Design review of a minibinder against the cystatin domain of salmon kininogen

A phenylalanine on a beta strand sat at the centre of the site on the target, a kininogen-type cystatin domain from Salmo salar kininogen. All structures and outcomes here came from a structure prediction model, and real binding may differ.

Target sequence: VESEDLKDPLTYSITRFNADSDSSHHFILNSVGFATRQVVAGFRYRLMFDMRKSNCSKADHKELNDECHPDPDVELAHCNSTVDVAPWRHETAEANVECAPGPLD

Starting minibinder, 71 residues: GPYDYPEETYFNVIIIDKNGEKETFMVKVPSKDMPDEDKEFTFKLKSGETATVKLKELMKNKSGRLVVTLQ

The binder's first strand paired with the target strand through backbone hydrogen bonds to target Ala35 and Arg37. Binder Thr9, Phe11 and Ser63 gathered around the central target Phe34, while binder Tyr10, Met26 and Lys28 met the target's N-terminal stretch. Each round applied substitutions to the current lead, the best design up to that point.

Round 1 introduced Y10F/S63W and scored below the starting design. Binder Tyr10 had hydrogen-bonded to target Asp5, and Ser63, in a binder loop, to target Asp105. Phenylalanine lacks the hydroxyl and tryptophan is much bulkier than serine, so either bond may have suffered. The variant could not be placed reliably, and it was set aside.

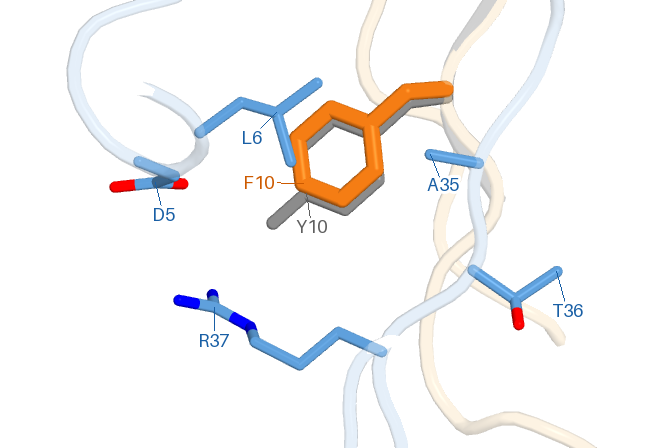
Y10F is shown with the old side chain in gray, the new one in orange, and target Asp5, Leu6, Ala35, Thr36 and Arg37 in blue. These views use one predicted model apiece and draw its polar contacts as dashes; the text goes by what most predictions agree on, which may be fewer bonds.

In round 2, P6L/R65L gave a poorer predicted binder. Binder Pro6 had rested against target Thr36, while Arg65 on the fifth strand had hydrogen-bonded to target Ser31 and formed salt bridges with Asp50 and Asp105. Removing a positive charge from that acidic patch was a plausible cost, but the new pose was uncertain and the proline change may have contributed.

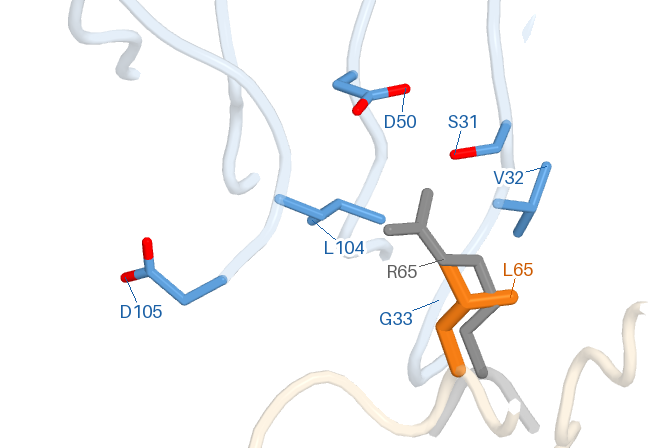
R65L is shown near target Ser31, Asp50, Leu104 and Asp105.

K28N/S63N, in round 3, was predicted to weaken binding. Lys28 on the binder's second strand had touched target Glu2 and paired with Asp5, though it also lay near the like charge of Arg37. Neutral asparagine would give up the salt bridge along with the repulsion, and at position 63 might fit less well than serine. No dependable pose emerged to test either idea.

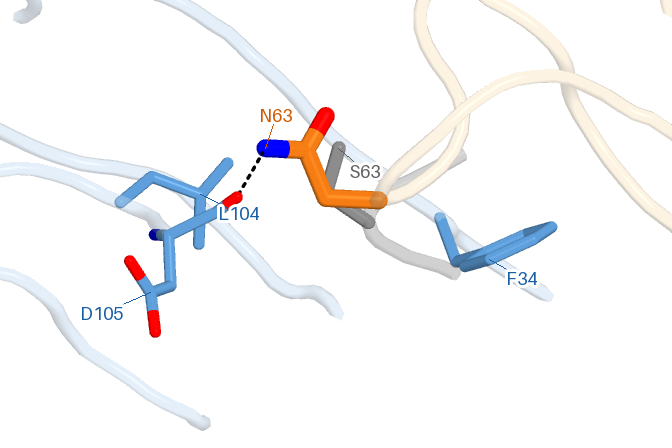
S63N appears beside target Phe34, Leu104 and Asp105.

Round 4 tried N61Y, which scored about level with the current lead and was not kept. Binder Asn61 had only grazed target Asp105 from a loop, so there was probably little to lose. Where the tyrosine lay against the target remained unclear.

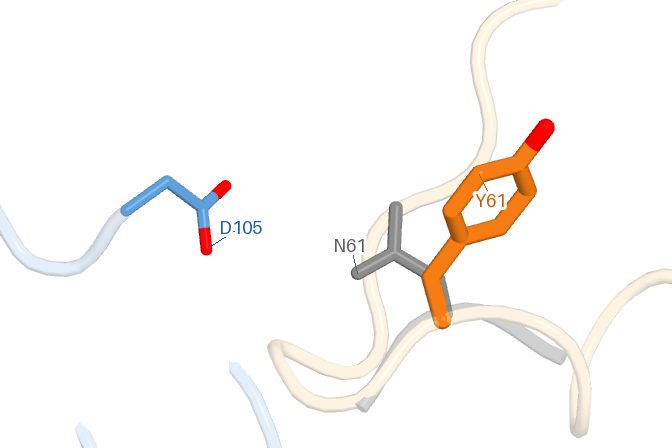
N61Y is drawn with target Asp105.

The round 5 variant, T9I/M26L/R65K, scored below the current lead. Binder Thr9 had lain against target Phe34 and Thr36, Met26 against target Ser3, Leu6 and Val32, and Arg65 at the acidic patch. Leucine branches where methionine is flexible, and lysine offers fewer hydrogen bonds than arginine, but without a trustworthy pose no single substitution could be blamed.

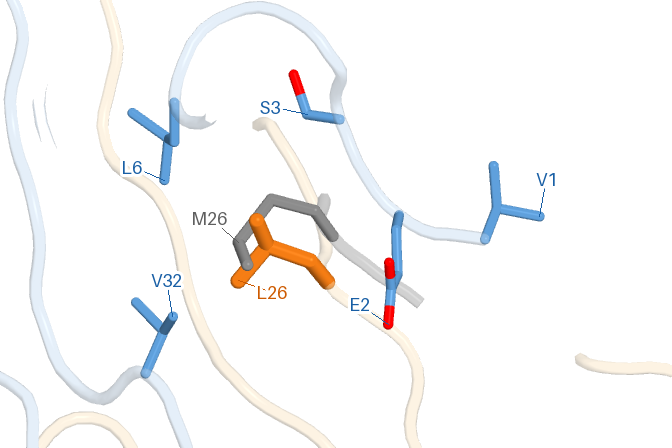
M26L is shown with target Val1, Glu2, Ser3, Leu6 and Val32.

With G1L in round 6, predicted binding was essentially unchanged, and the starting design remained the current lead. The binder's N-terminal glycine had made no lasting contact with the target, and the variant's placement was too uncertain to assign any to leucine.

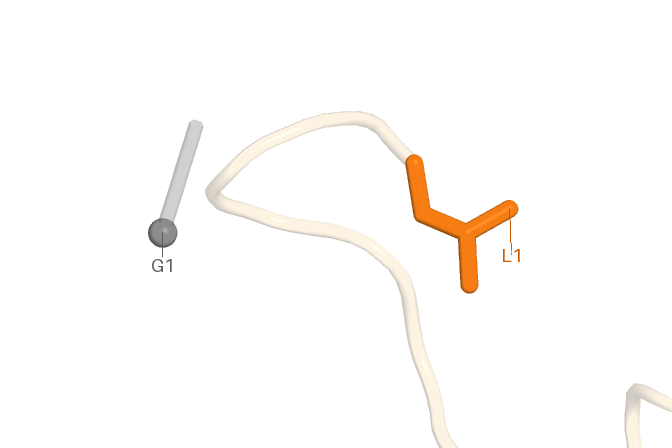
G1L is shown with the old binder laid onto the new pose and no target residue near enough to draw.

Round 7 combined M26F/K28P/P35K and produced a poorer predicted binder. Binder Pro35 had no regular target contact, whereas Met26 and Lys28 both faced the target's N-terminal stretch. Proline at 28 removed the charge that paired with target Asp5 and may have distorted the strand, while phenylalanine may have crowded target Leu6 and Val32. No reliable complex was available to confirm this.

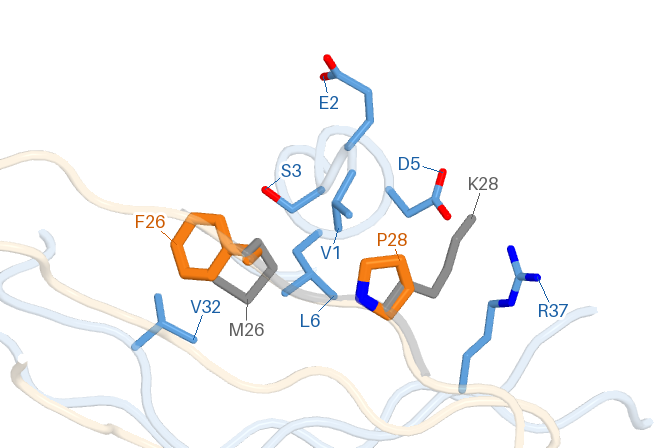
M26F/K28P is shown near target Glu2, Ser3, Asp5, Leu6, Val32 and Arg37.

In round 8, E7D/K62P was predicted to strengthen binding and became the current lead. On the binder's first strand, Asp7 kept the backbone bond to target Arg37 and the contact with Val39, and added a hydrogen bond to the Val39 backbone. In the binder loop, Pro62 brushed target Phe34 and Met48, where lysine had made no consistent contact. The shorter acid may have reached the backbone more neatly, or proline may have stiffened the loop, but the round did not separate them.

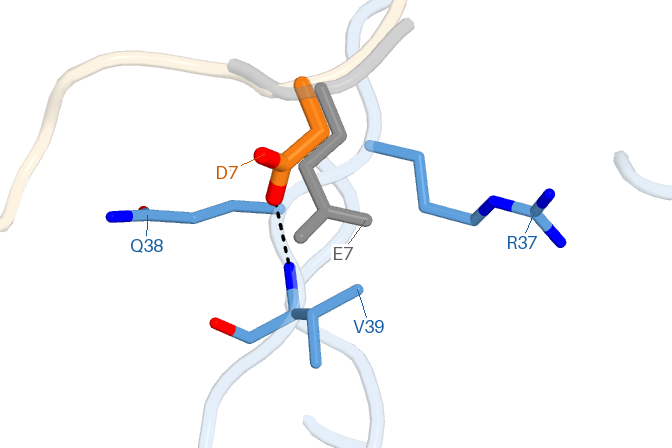
E7D appears alongside target Arg37, Gln38 and Val39.

T9V, alone in round 9, scored above the current lead and was carried forward. Binder Val9 touched target Phe34 and Thr36 just as threonine had. Valine has nearly the same shape with a methyl in place of the hydroxyl, so it probably offered a better nonpolar surface to the aromatic ring while still suiting a strand.

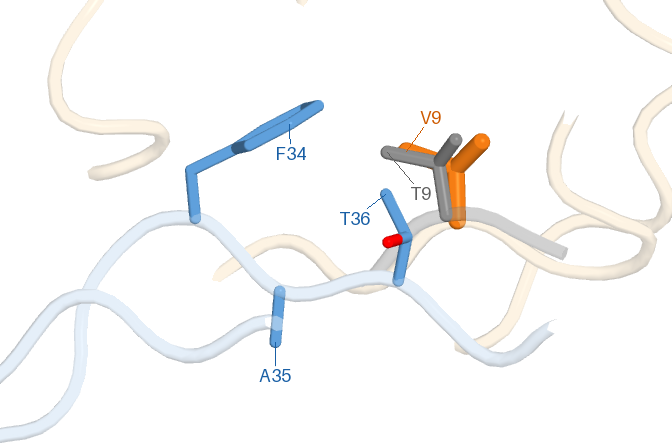
T9V is drawn with target Phe34, Ala35 and Thr36.

Round 10 tested T24H, which was a poorer predicted binder and was dropped. Thr24 on the binder's second strand had no stable target contact, while His24 made a backbone hydrogen bond with target Val1. Other contacts appeared too, including a salt bridge from binder Asp4 to target Arg44. However, binder Asn12 lost its packing against target Val32, and binder Met26 left target Leu6. Those losses may have outweighed the gains.

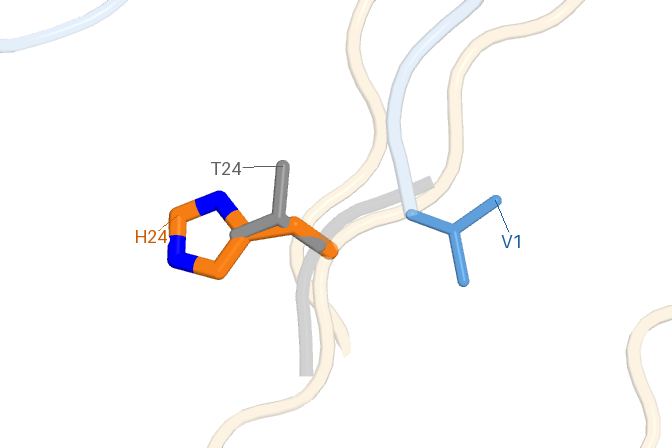
T24H is shown beside target Val1.

Y5L/F11Y/N61K followed in round 11 and gave a better predicted binder, which became the current lead. Binder Leu5 skimmed target Gln38 as tyrosine had, Tyr11 kept an aromatic ring against target Phe34, and Lys61 gave up a faint contact with target Asp105. Elsewhere, binder Val9 no longer touched target Thr36, nor binder Arg65 target Gly33. These contacts did not explain the gain.

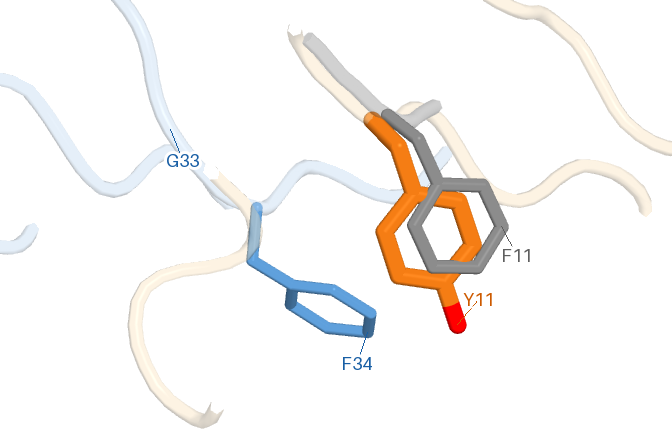
F11Y is shown with target Gly33 and Phe34.

Round 12 made the reversal Y11F and scored slightly below the current lead, so tyrosine stayed. Either ring lay against target Phe34. The dip came despite new salt bridges from binder Asp4 to target Arg44 and Arg46, and a bond from the binder Gly1 backbone to target Gln38. The hydroxyl therefore seemed mildly helpful, although no specific partner for it was evident.

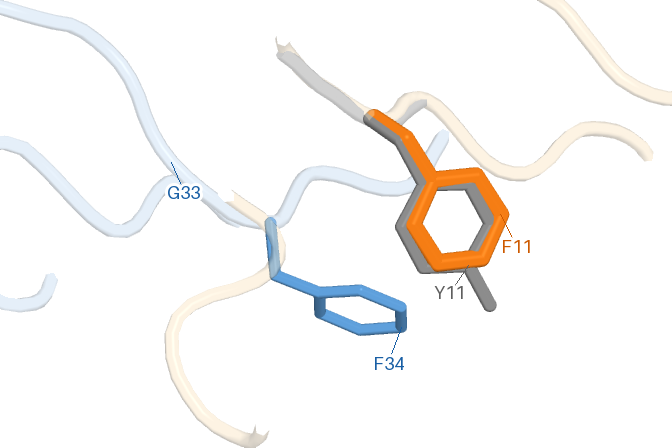
Y11F is shown with target Gly33 and Phe34.

In round 13, D7T/E8S was predicted to weaken binding greatly. Binder Asp7 and Glu8 had both paired with the backbone of target Arg37, with Asp7 also bonding to Val39 and Glu8 forming a salt bridge to the arginine. The variant had no credible pose. Removing both acids beside a positive target residue may have loosened this end of the strand pairing.

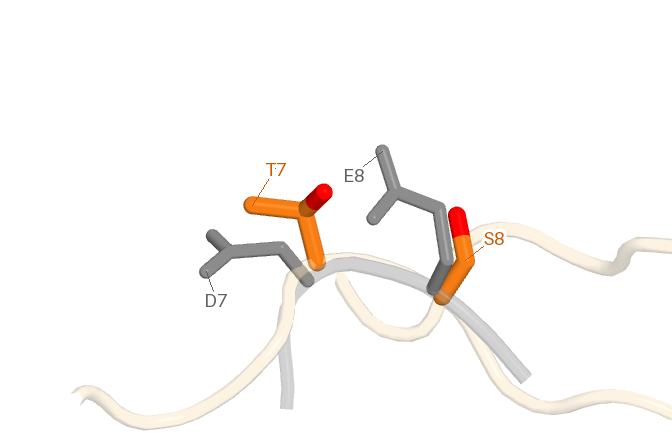
D7T/E8S is shown with the old binder laid onto the new pose and no target residue within drawing range.

I15V, in round 14, made no appreciable difference to predicted binding and was not adopted. Neither side chain at this first-strand position steadily engaged the target. Binder Tyr3, Asp7 and Phe25 picked up contacts with target Arg46, Gln38 and Val1, respectively, without evident benefit.

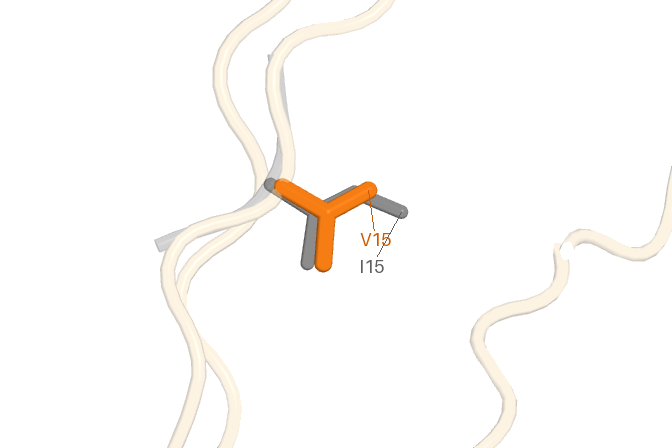
I15V is shown with no target residue close enough to appear.

Round 15 applied D7E/E8I/P62K and scored on a par with the current lead, which was retained. Binder Ile8 kept the backbone bond and packing with target Arg37 but lost the salt bridge, which binder Glu7 took over while losing its hydrogen bond to target Val39. Binder Lys62 grazed target Phe34 and Met48 as proline had. Among other shifts, binder Asp4 gained a salt bridge to target Arg46. One acid near Arg37 thus appeared sufficient in this setting, and neither round 8 substitution looked indispensable.

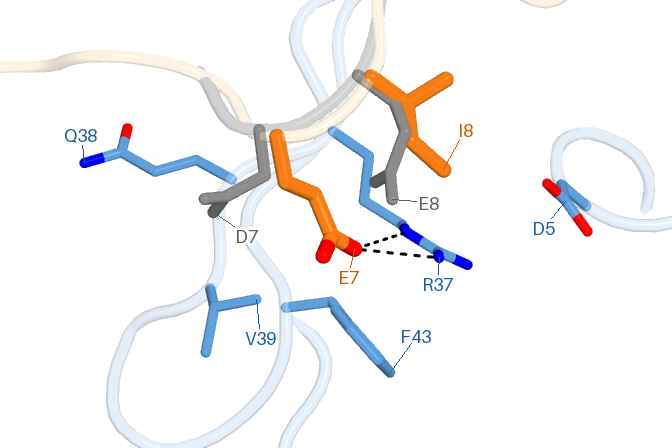
D7E/E8I is drawn with target Asp5, Arg37, Gln38, Val39 and Phe43.

In round 16, D4H scored far below the current lead. Asp4, in the binder's N-terminal loop, had hydrogen-bonded to target Gln38, and in several variants it had reached target Arg44 or Arg46. The histidine variant could not be positioned with confidence. Losing a negative charge near these arginines, perhaps along with the hydrogen bond, was the likely cause.

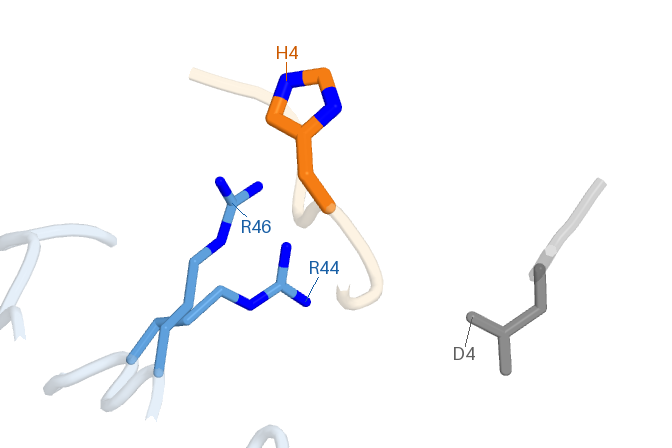
D4H is shown near target Arg44 and Arg46, with the old binder laid onto the new pose.

The best design overall was the one from round 11, carrying Y5L/E7D/T9V/F11Y/N61K/K62P. It scored far above the starting design, and its predicted interface was moderately confident.

Final sequence: GPYDLPDEVYYNVIIIDKNGEKETFMVKVPSKDMPDEDKEFTFKLKSGETATVKLKELMKKPSGRLVVTLQ

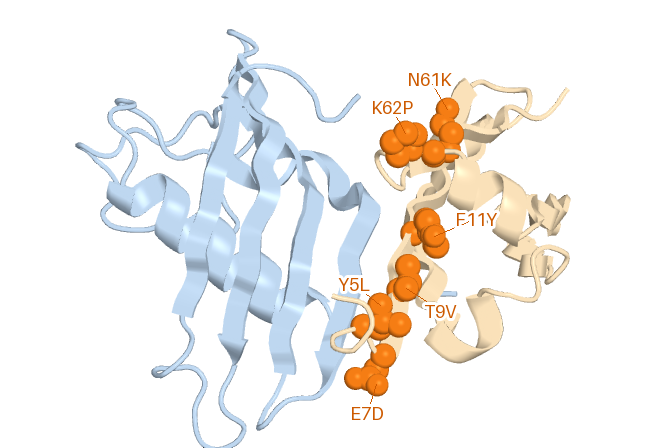
The final complex is shown with the target in pale blue, the binder in pale orange, and side chains that differ from the start as orange spheres.

Taken together, the predictions favored a binder strand paired with target Ala35 and Arg37, with negative charge at its N-terminal end. That meant aspartate at binder position 4 and an acid at position 7 or 8 to meet target Arg37. Against target Phe34 they preferred valine to threonine at binder position 9 and, slightly, tyrosine to phenylalanine at position 11.

They also favored keeping binder Tyr10 and Lys28 at target Asp5, Met26 against target Leu6 and Val32, a small polar Ser63 near target Asp105, and Arg65 between target Asp50 and Asp105, although these positions were only changed in combinations. Binder Asn12 bonded to the backbone of target Val32 but was never varied. The substitutions at binder positions 1, 15 and 61 that were tried alone brought no predicted gain, and histidine at 24 was unfavorable despite its added contacts. The changes most clearly to avoid were histidine in place of binder Asp4 and the loss of both acids at positions 7 and 8.